The surface covered by the binder was made of several β-strands, their neighbouring loops and a short stretch of helix, with charged and aromatic side chains lying close together. It belonged to a bacterial DUF985 domain-containing protein, and the binder was a 121-residue nanobody. All structures and binding effects described here were predicted by computation, and none was measured.

Target sequence: MDFKTPSIKELFASLDLEPHVEGGYYRRTYQSDNMVTTTGGQRYRMTSIYYLWTKDSPIGHFHLNHSDIVHYYHLGDAIAYSLIFPDGTLETIMMGSDVVAGECLQLHVPGGVWKASRLMVGSTGFGLISEAVSPGFDYADMQLGDRQKLSARFPEHSVLVEKLTRG

Starting nanobody: QVQLVESGGGLVQAGGSLRLSCAASGYTSSISEVGWFRQAPGKEREGVAAMMVLSDATLYADSVKGRFTISRDKGKNTVYLQMDSLKPEDTATYYCAALVFLKGKEGRKHWGQGTQVTVSS

Here is the predicted structure of the unmutated complex.
Amino acid sequence: MDFKTPSIKELFASLDLEPHVEGGYYRRTYQSDNMVTTTGGQRYRMTSIYYLWTKDSPIGHFHLNHSDIVHYYHLGDAIAYSLIFPDGTLETIMMGSDVVAGECLQLHVPGGVWKASRLMVGSTGFGLISEAVSPGFDYADMQLGDRQKLSARFPEHSVLVEKLTRG
Amino acid sequence: QVQLVESGGGLVQAGGSLRLSCAASGYTSSISEVGWFRQAPGKEREGVAAMMVLSDATLYADSVKGRFTISRDKGKNTVYLQMDSLKPEDTATYYCAALVFLKGKEGRKHWGQGTQVTVSS
């Protein structure tokens, strides 16, 4: 017997998700007891979160993190990722449950890569993942993408940047 | 357990300022992030400002950048939200929140009871 996909309300209640300042919904689920020293100071060795896209918040806008991040797809609709590497190379990756069609269940994004995401239209209206971040996530290690600066740096991607930045 | 108590809300004219305070007590050494959220009538609760305890690094919602400042007094276990250039659309109940990790458990956000901020035109 298969269980049906939960509703967004069921996910909020069961996973205790909270709105994020930058948009979307999340909860930090793990935080190492151990610390590591980075050039920016001490960090937890690893942190992880649940992250949820919804129809009313379908875009993870371009941002860069200094830490490595592994994304783990859980359920919902597919998520399109756009990665701009320091040399300007663009990679696009679809995360989702349709592994036979080439959607991936895990995505590794190294530190220093600009990342954006978008919820694809599908039957559920949400997408749910986890992110594991090492060294652990801290706002000091993250930059939100500025539309003008990012377009100037990557002019070959200016249309994509305009769509996936707030300004 | 962690307890959070907000204060400093009230009625203020547009263009004015308020400073909210959030006193934390209990297992405050287990707090890894503090923040302020708000909820206007008929709207969903939204994040306003957040601060990482390890780095003191901050993040602000676009609607409040340049006008609001989160800060803390480590000696008093108190988090502040300085709100300047207030607008009628800032009218909401403001909540302090703290992310708490107890050993070997998933993190849990703890909430204060809220303080009302009303900005008149």
């Amino acid at each position: 017997m298969d269980f049906k996909t939960p509703s967004i309300k069921e996910l909020f209640a069961s996973l205790d998700l909270e709105p994020h300042v930058e948009g979307g919904y999340y909860r930090r689920t793990y935080q190492s007891d151990n610390m590591v020293t980075t050039t920016g100071g001490q960090r937890y060795r690893m942190t992880s979160i649940y992250y949820l896209w919804t129809k009313d918040s379908p875009i993870g806008h371009f941002h860069l993190n200094h830490s490595d991040i592994v994304h783990y797809y859980h359920l919902g609709d597919a998520i399109a990722y756009s990665l701009i590497f320091p040399d300007g190379t663009l990679e696009t990756i679809m995360m989702g449950s349709d592994v036979v069609a080439g959607e991936c269940l895990q995505l590794h994004v190294p530190g220093g890569v600009w990342k954006a995401s978008r919820l694809m239209v599908g039957s559920t209206g949400f997408g749910l993942i986890s992110e594991a971040v090492s060294p652990g996530f801290d706002y000091a290690d993250m930059q939100l993408g500025d539309r003008q600066k990012l377009s100037a740096r990557f002019p070959e991607h200016s249309v994509l940047v305009e769509k996936l930045t707030r300004g | 357990q962690v307890q959070l108590v907000e204060s400093g809300g009230g009625l203020v004219q547009a263009g004015g300022s308020l400073r909210l305070s959030c006193a934390a007590s209990g297992y405050t050494s287990s707090i890894s992030e503090v923040g302020w959220f708000r909820q206007a009538p008929g709207k969903e609760r939204e994040g306003v400002a957040a601060m990482m305890v390890l780095s003191d690094a901050t993040l602000y919602a676009d609607s409040v950048k340049g006008r609001f400042t989160i800060s803390r007094d480590k000696g008093k276990n108190t988090v502040y939200l300085q709100m300047d250039s207030l607008k009628p659309e800032d009218t909401a109940t403001y909540y302090c929140a703290a992310l708490v990790f107890l050993k070997g458990k998933e993190g849990r956000k703890h909430w204060g009871q809220g303080t009302q901020v009303t900005v008149s035109s």

Numbering runs sequentially along each chain and follows no antibody scheme. Each trial changed the nanobody and compared it with the reference, the best design up to that point, beginning with the starting sequence.

## Trial 1: A50L/L54Y/L99G

In CDR2, A50 lay against target Y139, and L54 against target M35, R43 and Y44, while L99 in CDR3 touched target R28. The A50L/L54Y/L99G variant seemed, in the prediction, to bind far less strongly than the reference and was dropped. It could not be placed reliably on the target, so no contacts explained the loss.

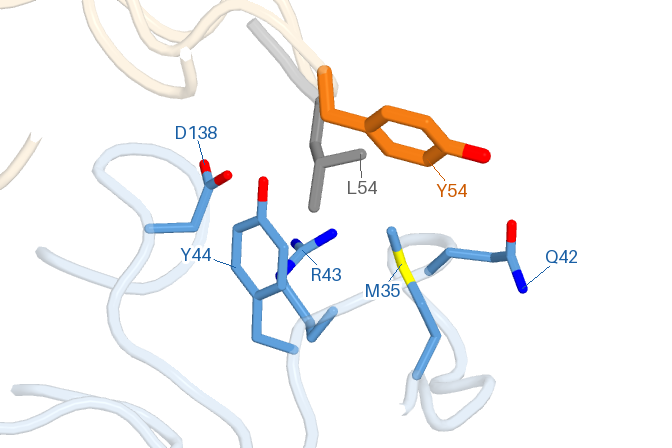
L54Y laid onto the earlier design's pose near target M35, R43 and Y44, with the old side chain gray, the new one orange and target residues blue. Only one of the repeated predictions is pictured each time, with dashes for its possible hydrogen bonds; the description keeps to bonds found in a majority of the models.

## Trial 2: S55G/F101N/K105Y

S55 in CDR2 hydrogen-bonded to target D138. In CDR3, F101 covered target R28, T29, Y30 and Q31, and K105 had no steady partner. For predicted binding, S55G/F101N/K105Y was very harmful, and the reference stayed. No trustworthy pose emerged, although losing a hydroxyl and an aromatic ring together was a plausible cause.

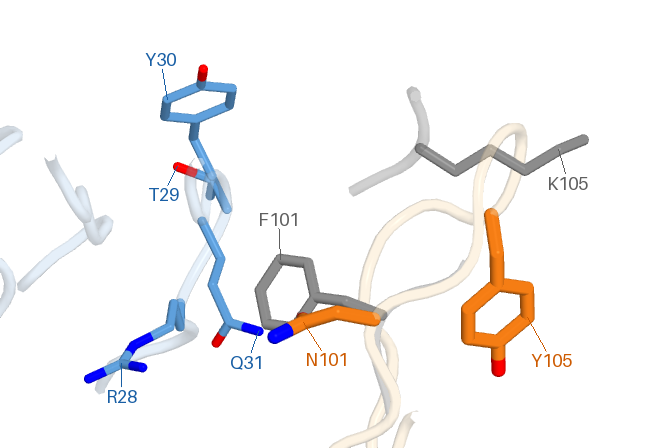
F101N and K105Y laid onto the earlier design's pose, with target R28 to Q31.

## Trial 3: M51W/M52R/A57V/G107Y

In CDR2, M51 grazed target Y139, M52 rested on target F137, D138 and Y139, and A57 met target Y139 and A140. The backbone of G107 in CDR3 hydrogen-bonded to target R27. Consider M51W/M52R/A57V/G107Y, which greatly worsened modelled binding and was discarded. Its position on the target was uncertain. Every change added bulk, so crowding may have contributed.

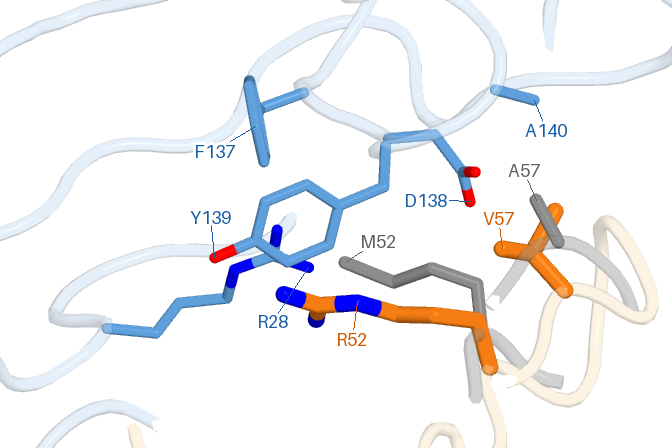
M52R and A57V with target R28 and F137 to A140.

## Trial 4: E33W

E33 in CDR1 lay against target Y139 and hydrogen-bonded to it. The thing to know about E33W is that it weakened the predicted interaction, so it was not kept. W33 touched target E18 instead, and despite some new contacts elsewhere, binder A50 lost target Y139 and binder S32 lost target Q31 and Y44. The bulky indole probably disturbed its neighbours as well as removing a hydrogen-bond acceptor.

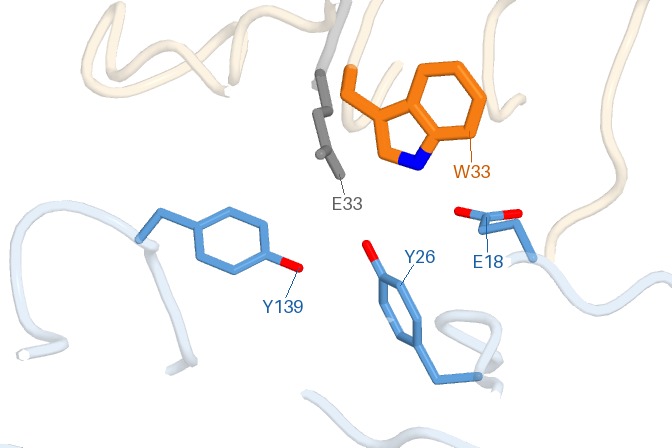
E33W with target E18, Y26 and Y139.

## Trial 5: F101N

The ring of binder F101 spanned the target strand from R28 to Q31. The F101N variant appeared to bind less strongly in the model and was set aside. N101 touched only target Q31, hydrogen-bonding to it, and binder G107 gained a backbone hydrogen bond with target R28. These bonds apparently could not replace the broad packing of a ring.

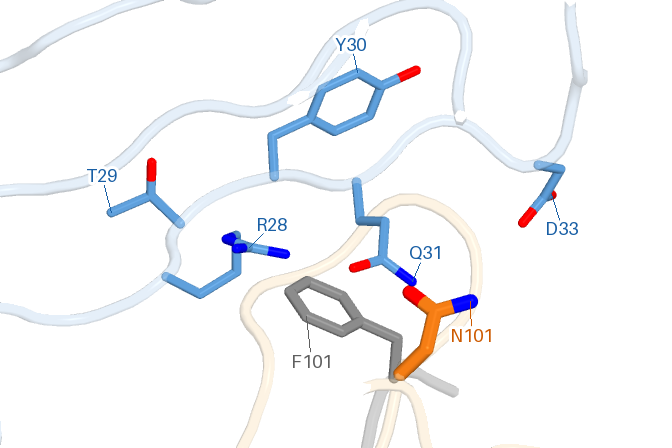
F101N with target R28 to Q31 and D33.

## Trial 6: T58N/L59K/K103D/K109F

In CDR2, T58 brushed target Y139, and L59 sat among target V21, Y139 and M142. In CDR3, K103 just reached target D33, and K109 lay against target E18. For computed binding, T58N/L59K/K103D/K109F was severely damaging and was abandoned. Without a dependable pose the cause stayed open, though a lysine in the hydrophobic surroundings of position 59 was one suspect.

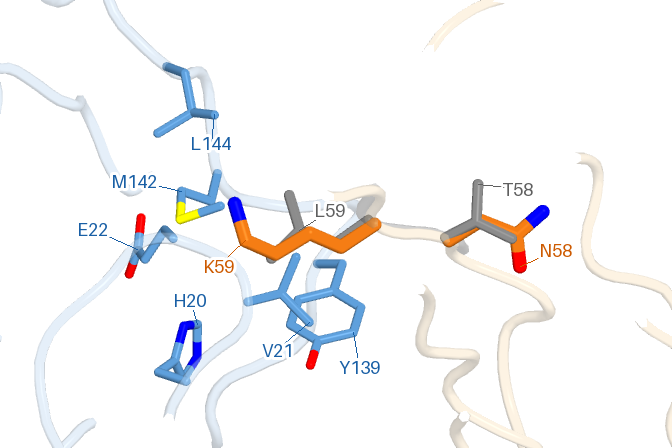
L59K and T58N laid onto the earlier design's pose near target V21, Y139 and M142.

## Trial 7: M52E/L99E/K109R

Binder M52 contacted target F137 to Y139, while L99 and K109 touched target R28 and E18, respectively. Consider M52E/L99E/K109R, which worsened predicted binding and left the reference in place. E52 hydrogen-bonded to the backbone of target Y139 but lost F137 and sat close to the negative D138. E99 scarcely reached target R28. Charge repulsion and lost packing probably outweighed R109's new salt bridge to target E18 and hydrogen bond to target Y26.

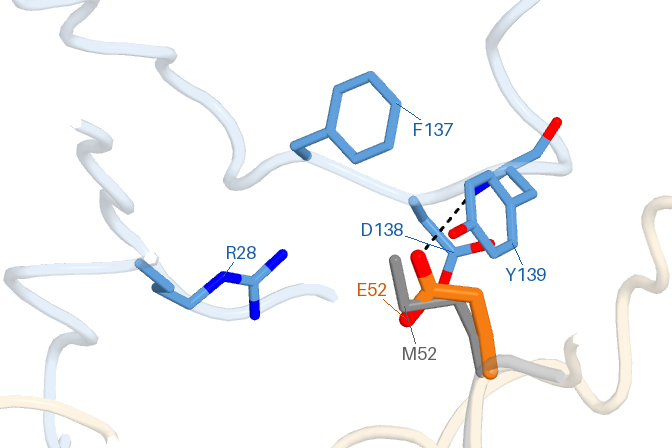
M52E with target R28, F137, D138 and Y139.

## Trial 8: S32Y/L59F/E106Q

S32 in CDR1 hydrogen-bonded to target Q31 and touched target Y44. Binder L59 met target V21, Y139 and M142, and E106 in CDR3 formed a salt bridge with target R27 and touched T29. The thing to know about S32Y/L59F/E106Q is that it strengthened the predicted interaction and became the reference.

Y32 now leaned on target R28, F59 extended its reach to target E22 and L144, and Q106 hydrogen-bonded to target R27. Binder F37 and A50 also gained contact with target V21. Broader aromatic packing was a likely reason, although no change was tested alone.

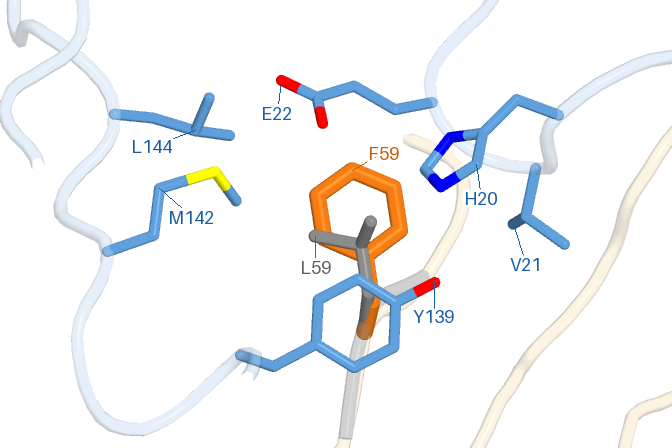
L59F with target V21, E22, Y139, M142 and L144.

## Trial 9: K109R

In the new reference, binder K109 rested on target E18 and hydrogen-bonded to the backbone of target P19. The K109R variant seemed, by computation, to bind about as strongly as the reference and was not adopted. Arginine made the same contacts, suggesting that either long, positive side chain served here.

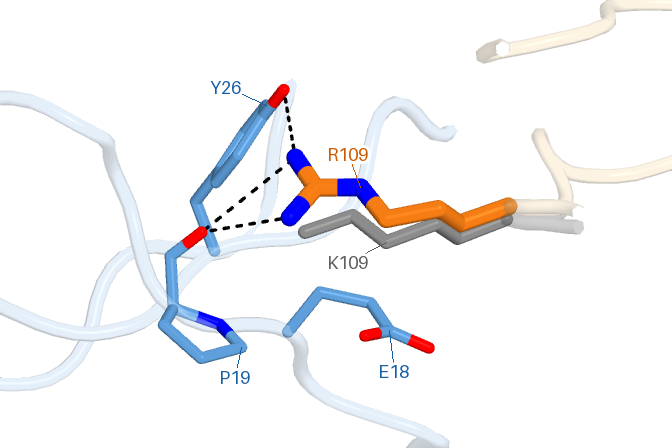
K109R with target E18, P19 and Y26.

## Trial 10: E33D/S55R/F59Q

Binder E33 and S55 hydrogen-bonded to target Y139 and D138, respectively, and F59 lay among target V21, E22, Y139, M142 and L144. For modelled binding, E33D/S55R/F59Q was highly detrimental and went no further. No clear binding arrangement was found. The shorter acid, the bulky arginine and the missing ring could each have contributed.

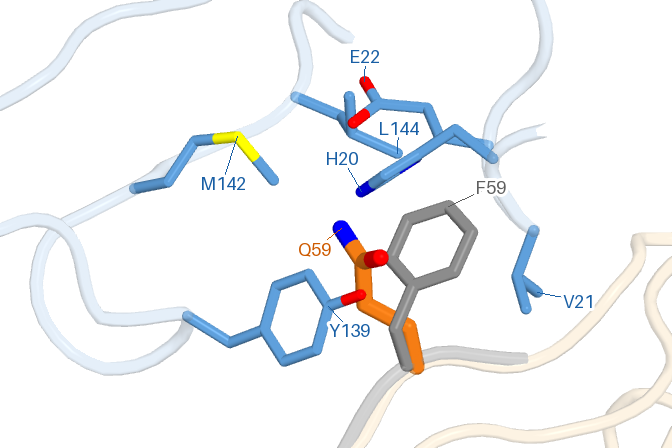
F59Q laid onto the earlier design's pose near target V21, Y139, M142 and L144.

## Trial 11: F59L/Q106F/K109R

Binder F59 occupied the patch around target V21 and Y139, Q106 hydrogen-bonded to target R27 and touched T29, and K109 met target E18 and P19. Consider F59L/Q106F/K109R, which reduced predicted binding and was not retained. L59 lost target V21, F106 kept only packing against target R27, and binder G107 lost its backbone bond with target R28. R109 gained a salt bridge to target E18. Since K109R alone had been neutral, the cost probably arose at position 59, position 106 or both.

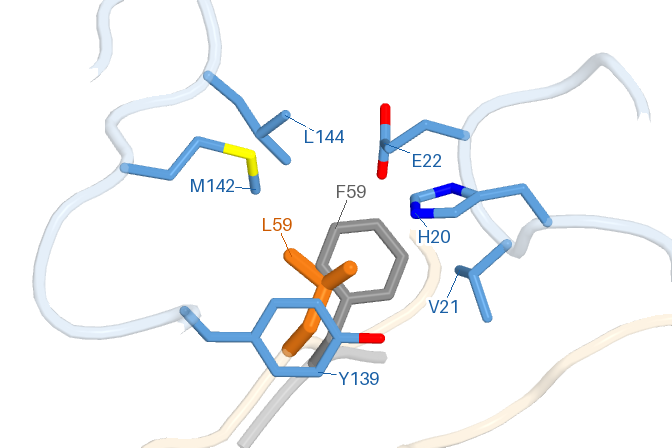
F59L with target V21, E22, Y139, M142 and L144.

## Trial 12: L99S

Binder L99 by now lay against target Y26. The thing to know about L99S is that it strengthened the computed interaction, making this variant the reference. S99 hydrogen-bonded to target Y26, and the backbone of binder K109 to target E18, although hydrogen bonds to target R27 and P19 disappeared. A small polar side chain probably suited the tyrosine better than leucine had, and may have let CDR3 settle differently.

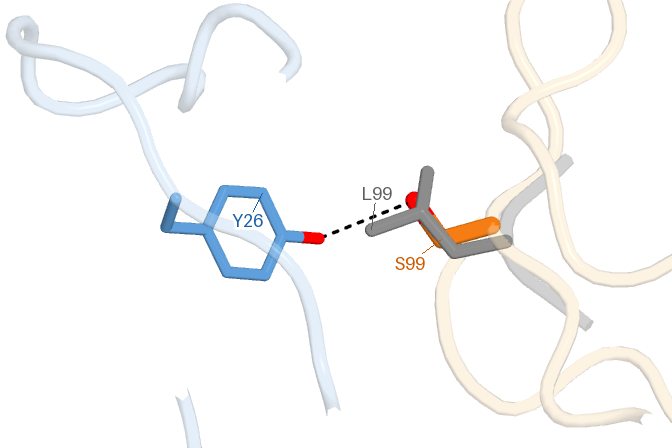
L99S with target Y26.

## Trial 13: L54S/A57K/F101L

Binder L54 touched target M35, R43 and Y44, A57 met target Y139 and A140, and F101 covered target R28 to Q31. The L54S/A57K/F101L variant appeared to bind much less strongly in the prediction and was dropped. S54 traded its packing for a hydrogen bond to target D138, K57 kept alanine's partners, and L101 reached only target R28 and Q31. Thinner hydrophobic contact at two sites was the likely cost.

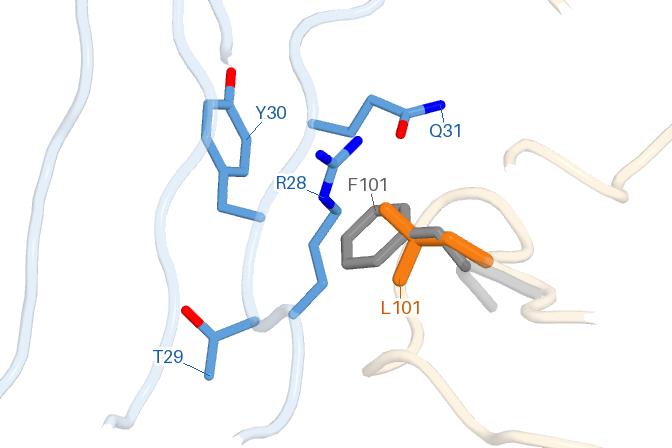
F101L with target R28, T29, Y30 and Q31.

## Trial 14: Y32W/M52I/L54V

Binder Y32 hydrogen-bonded to target Y26 and leaned on R28. M52 lay along target F137 to Y139, and L54 against target M35, R43 and Y44. For predicted binding, Y32W/M52I/L54V was very harmful, and the reference stood. W32 touched both of tyrosine's partners without the hydrogen bond, I52 lost target F137, and V54 kept only target Y44. Though still hydrophobic, the β-branched replacements probably lacked the necessary reach.

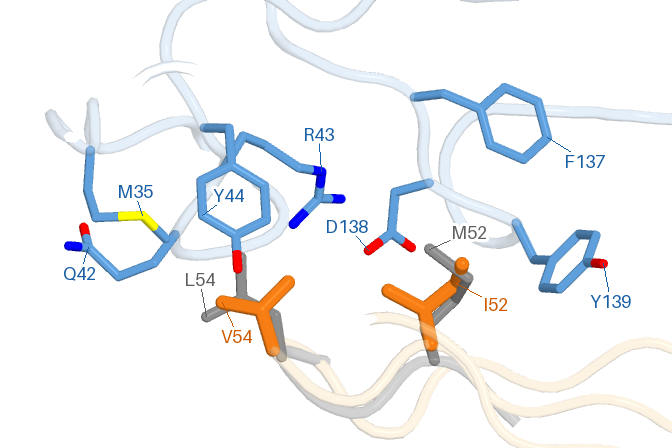
L54V and M52I with target M35, R43, Y44 and F137 to Y139.

## Trial 15: K109R

With S99 in place, binder K109 touched target E18 and hydrogen-bonded to it through its own backbone. Consider K109R in this setting, which left modelled binding about the same and was not carried forward. R109 added a salt bridge to target E18 and a hydrogen bond to the backbone of P19, and binder G107 regained its bond to target R27. The contacts did not explain the unchanged outcome, though new polar bonds often only repay the cost of displacing water.

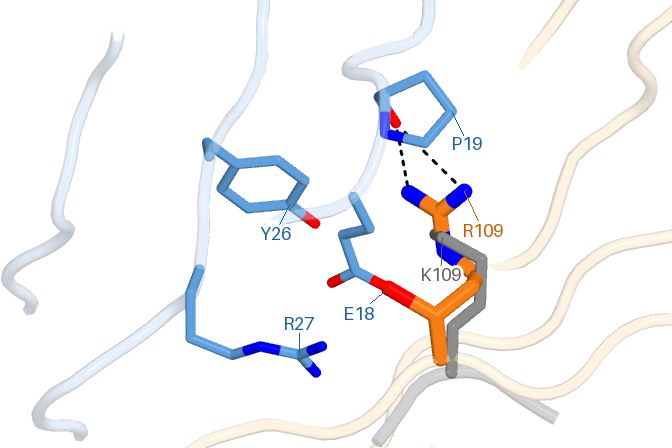
K109R with target E18, P19, Y26 and R27.

## Trial 16: A57S/L102P/Q106L/K109R

Binder A57 rested on target Y139 and A140, and K109 on target E18. In CDR3, neither L102 nor Q106 had a lasting contact in this reference. The thing to know about A57S/L102P/Q106L/K109R is that it strengthened the predicted interaction, and all four changes entered the reference.

S57 kept alanine's packing and added hydrogen bonds to target D138 and the backbone of Y139. L106 lay on target R27 and T29, while P102 still had no steady partner. R109 hydrogen-bonded to the backbone of target P19, and binder G107 and W111 gained bonds to target R27 and E18, respectively. The small hydroxyl and the added packing were plausible contributors, but their effects could not be separated.

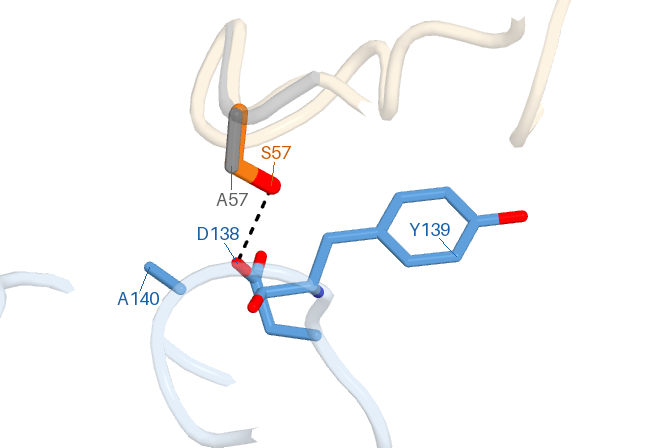
A57S with target D138, Y139 and A140.

## Trial 17: L54I/S55F/S57E/F101L

Binder S55 and S57 both hydrogen-bonded to target D138, L54 met target M35, R43 and Y44, and F101 spanned target R28 to Q31. The L54I/S55F/S57E/F101L variant seemed to bind far less strongly in the model and was discarded. Its placement was too uncertain to assign contacts. Removing both hydroxyls and putting an acid near target D138 was probably unfavorable, as may have been the loss of the ring at 101.

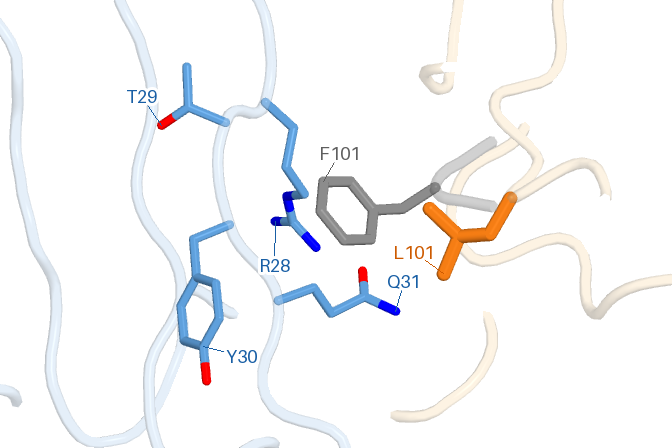
F101L with target R28 to Q31.

## Trial 18: Y32G/F59H/F101N/R108L

Binder Y32 engaged target Y26 and R28, F59 touched target V21, E22 and Y139, and F101 covered target R28 to Q31. R108 in CDR3 only skimmed target D16. For computed binding, Y32G/F59H/F101N/R108L was very damaging, so the reference was retained. G32 and L108 made only glancing contacts, H59 lost target E22, and N101 held only target Q31. Binder F37 and A50 also lost target V21. The loss of aromatic packing at several sites was the likely cause.

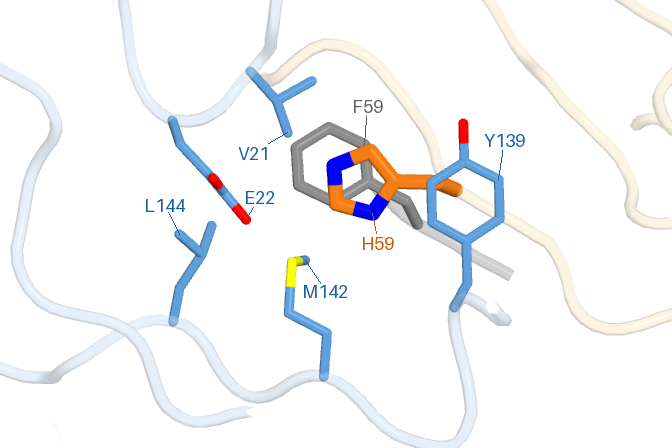
F59H with target V21, E22, Y139, M142 and L144.

## What the target wanted

The best design came from trial 16 and was predicted to bind far better than the start, with a confidently modelled interface. It carried S32Y/A57S/L59F/L99S/L102P/E106L/K109R.

Final nanobody: QVQLVESGGGLVQAGGSLRLSCAASGYTSSIYEVGWFRQAPGKEREGVAAMMVLSDSTFYADSVKGRFTISRDKGKNTVYLQMDSLKPEDTATYYCAASVFPKGKLGRRHWGQGTQVTVSS

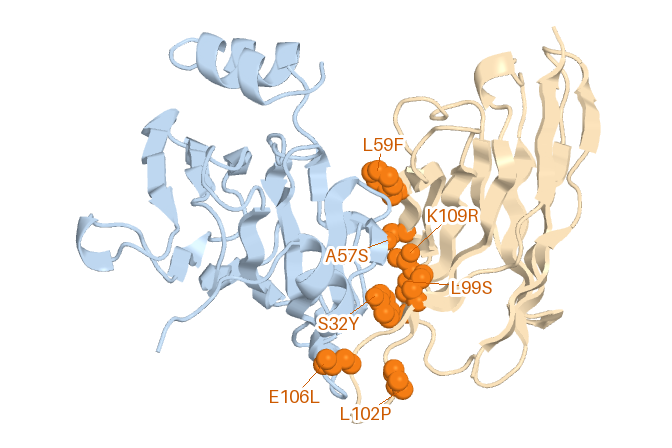
The whole final complex, with the target pale blue, the binder pale orange and side chains that differ from the start as orange spheres.

The predictions favored a binder that surrounded target Y139 and covered the target strand from Y26 to Q31. Single changes gave the firmest lessons: glutamate over tryptophan at binder position 33, facing target Y139; phenylalanine over asparagine at 101, lying along the strand; and serine over leucine at 99, bonding to target Y26. At 109, beside target E18, lysine and arginine served about equally.

Combined changes suggested further preferences in the binder: tyrosine at 32, phenylalanine at 59, the hydrophobic reach of M52 and L54, and small hydroxyl side chains at 55 and 57 for target D138. Binder L106 and the G107 backbone held target R27 to T29, while framework F37 and W111 covered target E18 to V21.

The predictions disfavored variants that put an acid beside target D138, shortened the reach of binder positions 52 and 54, made position 59 polar or removed the ring at 101. Where such packing was lost, a new hydrogen bond did not restore predicted binding.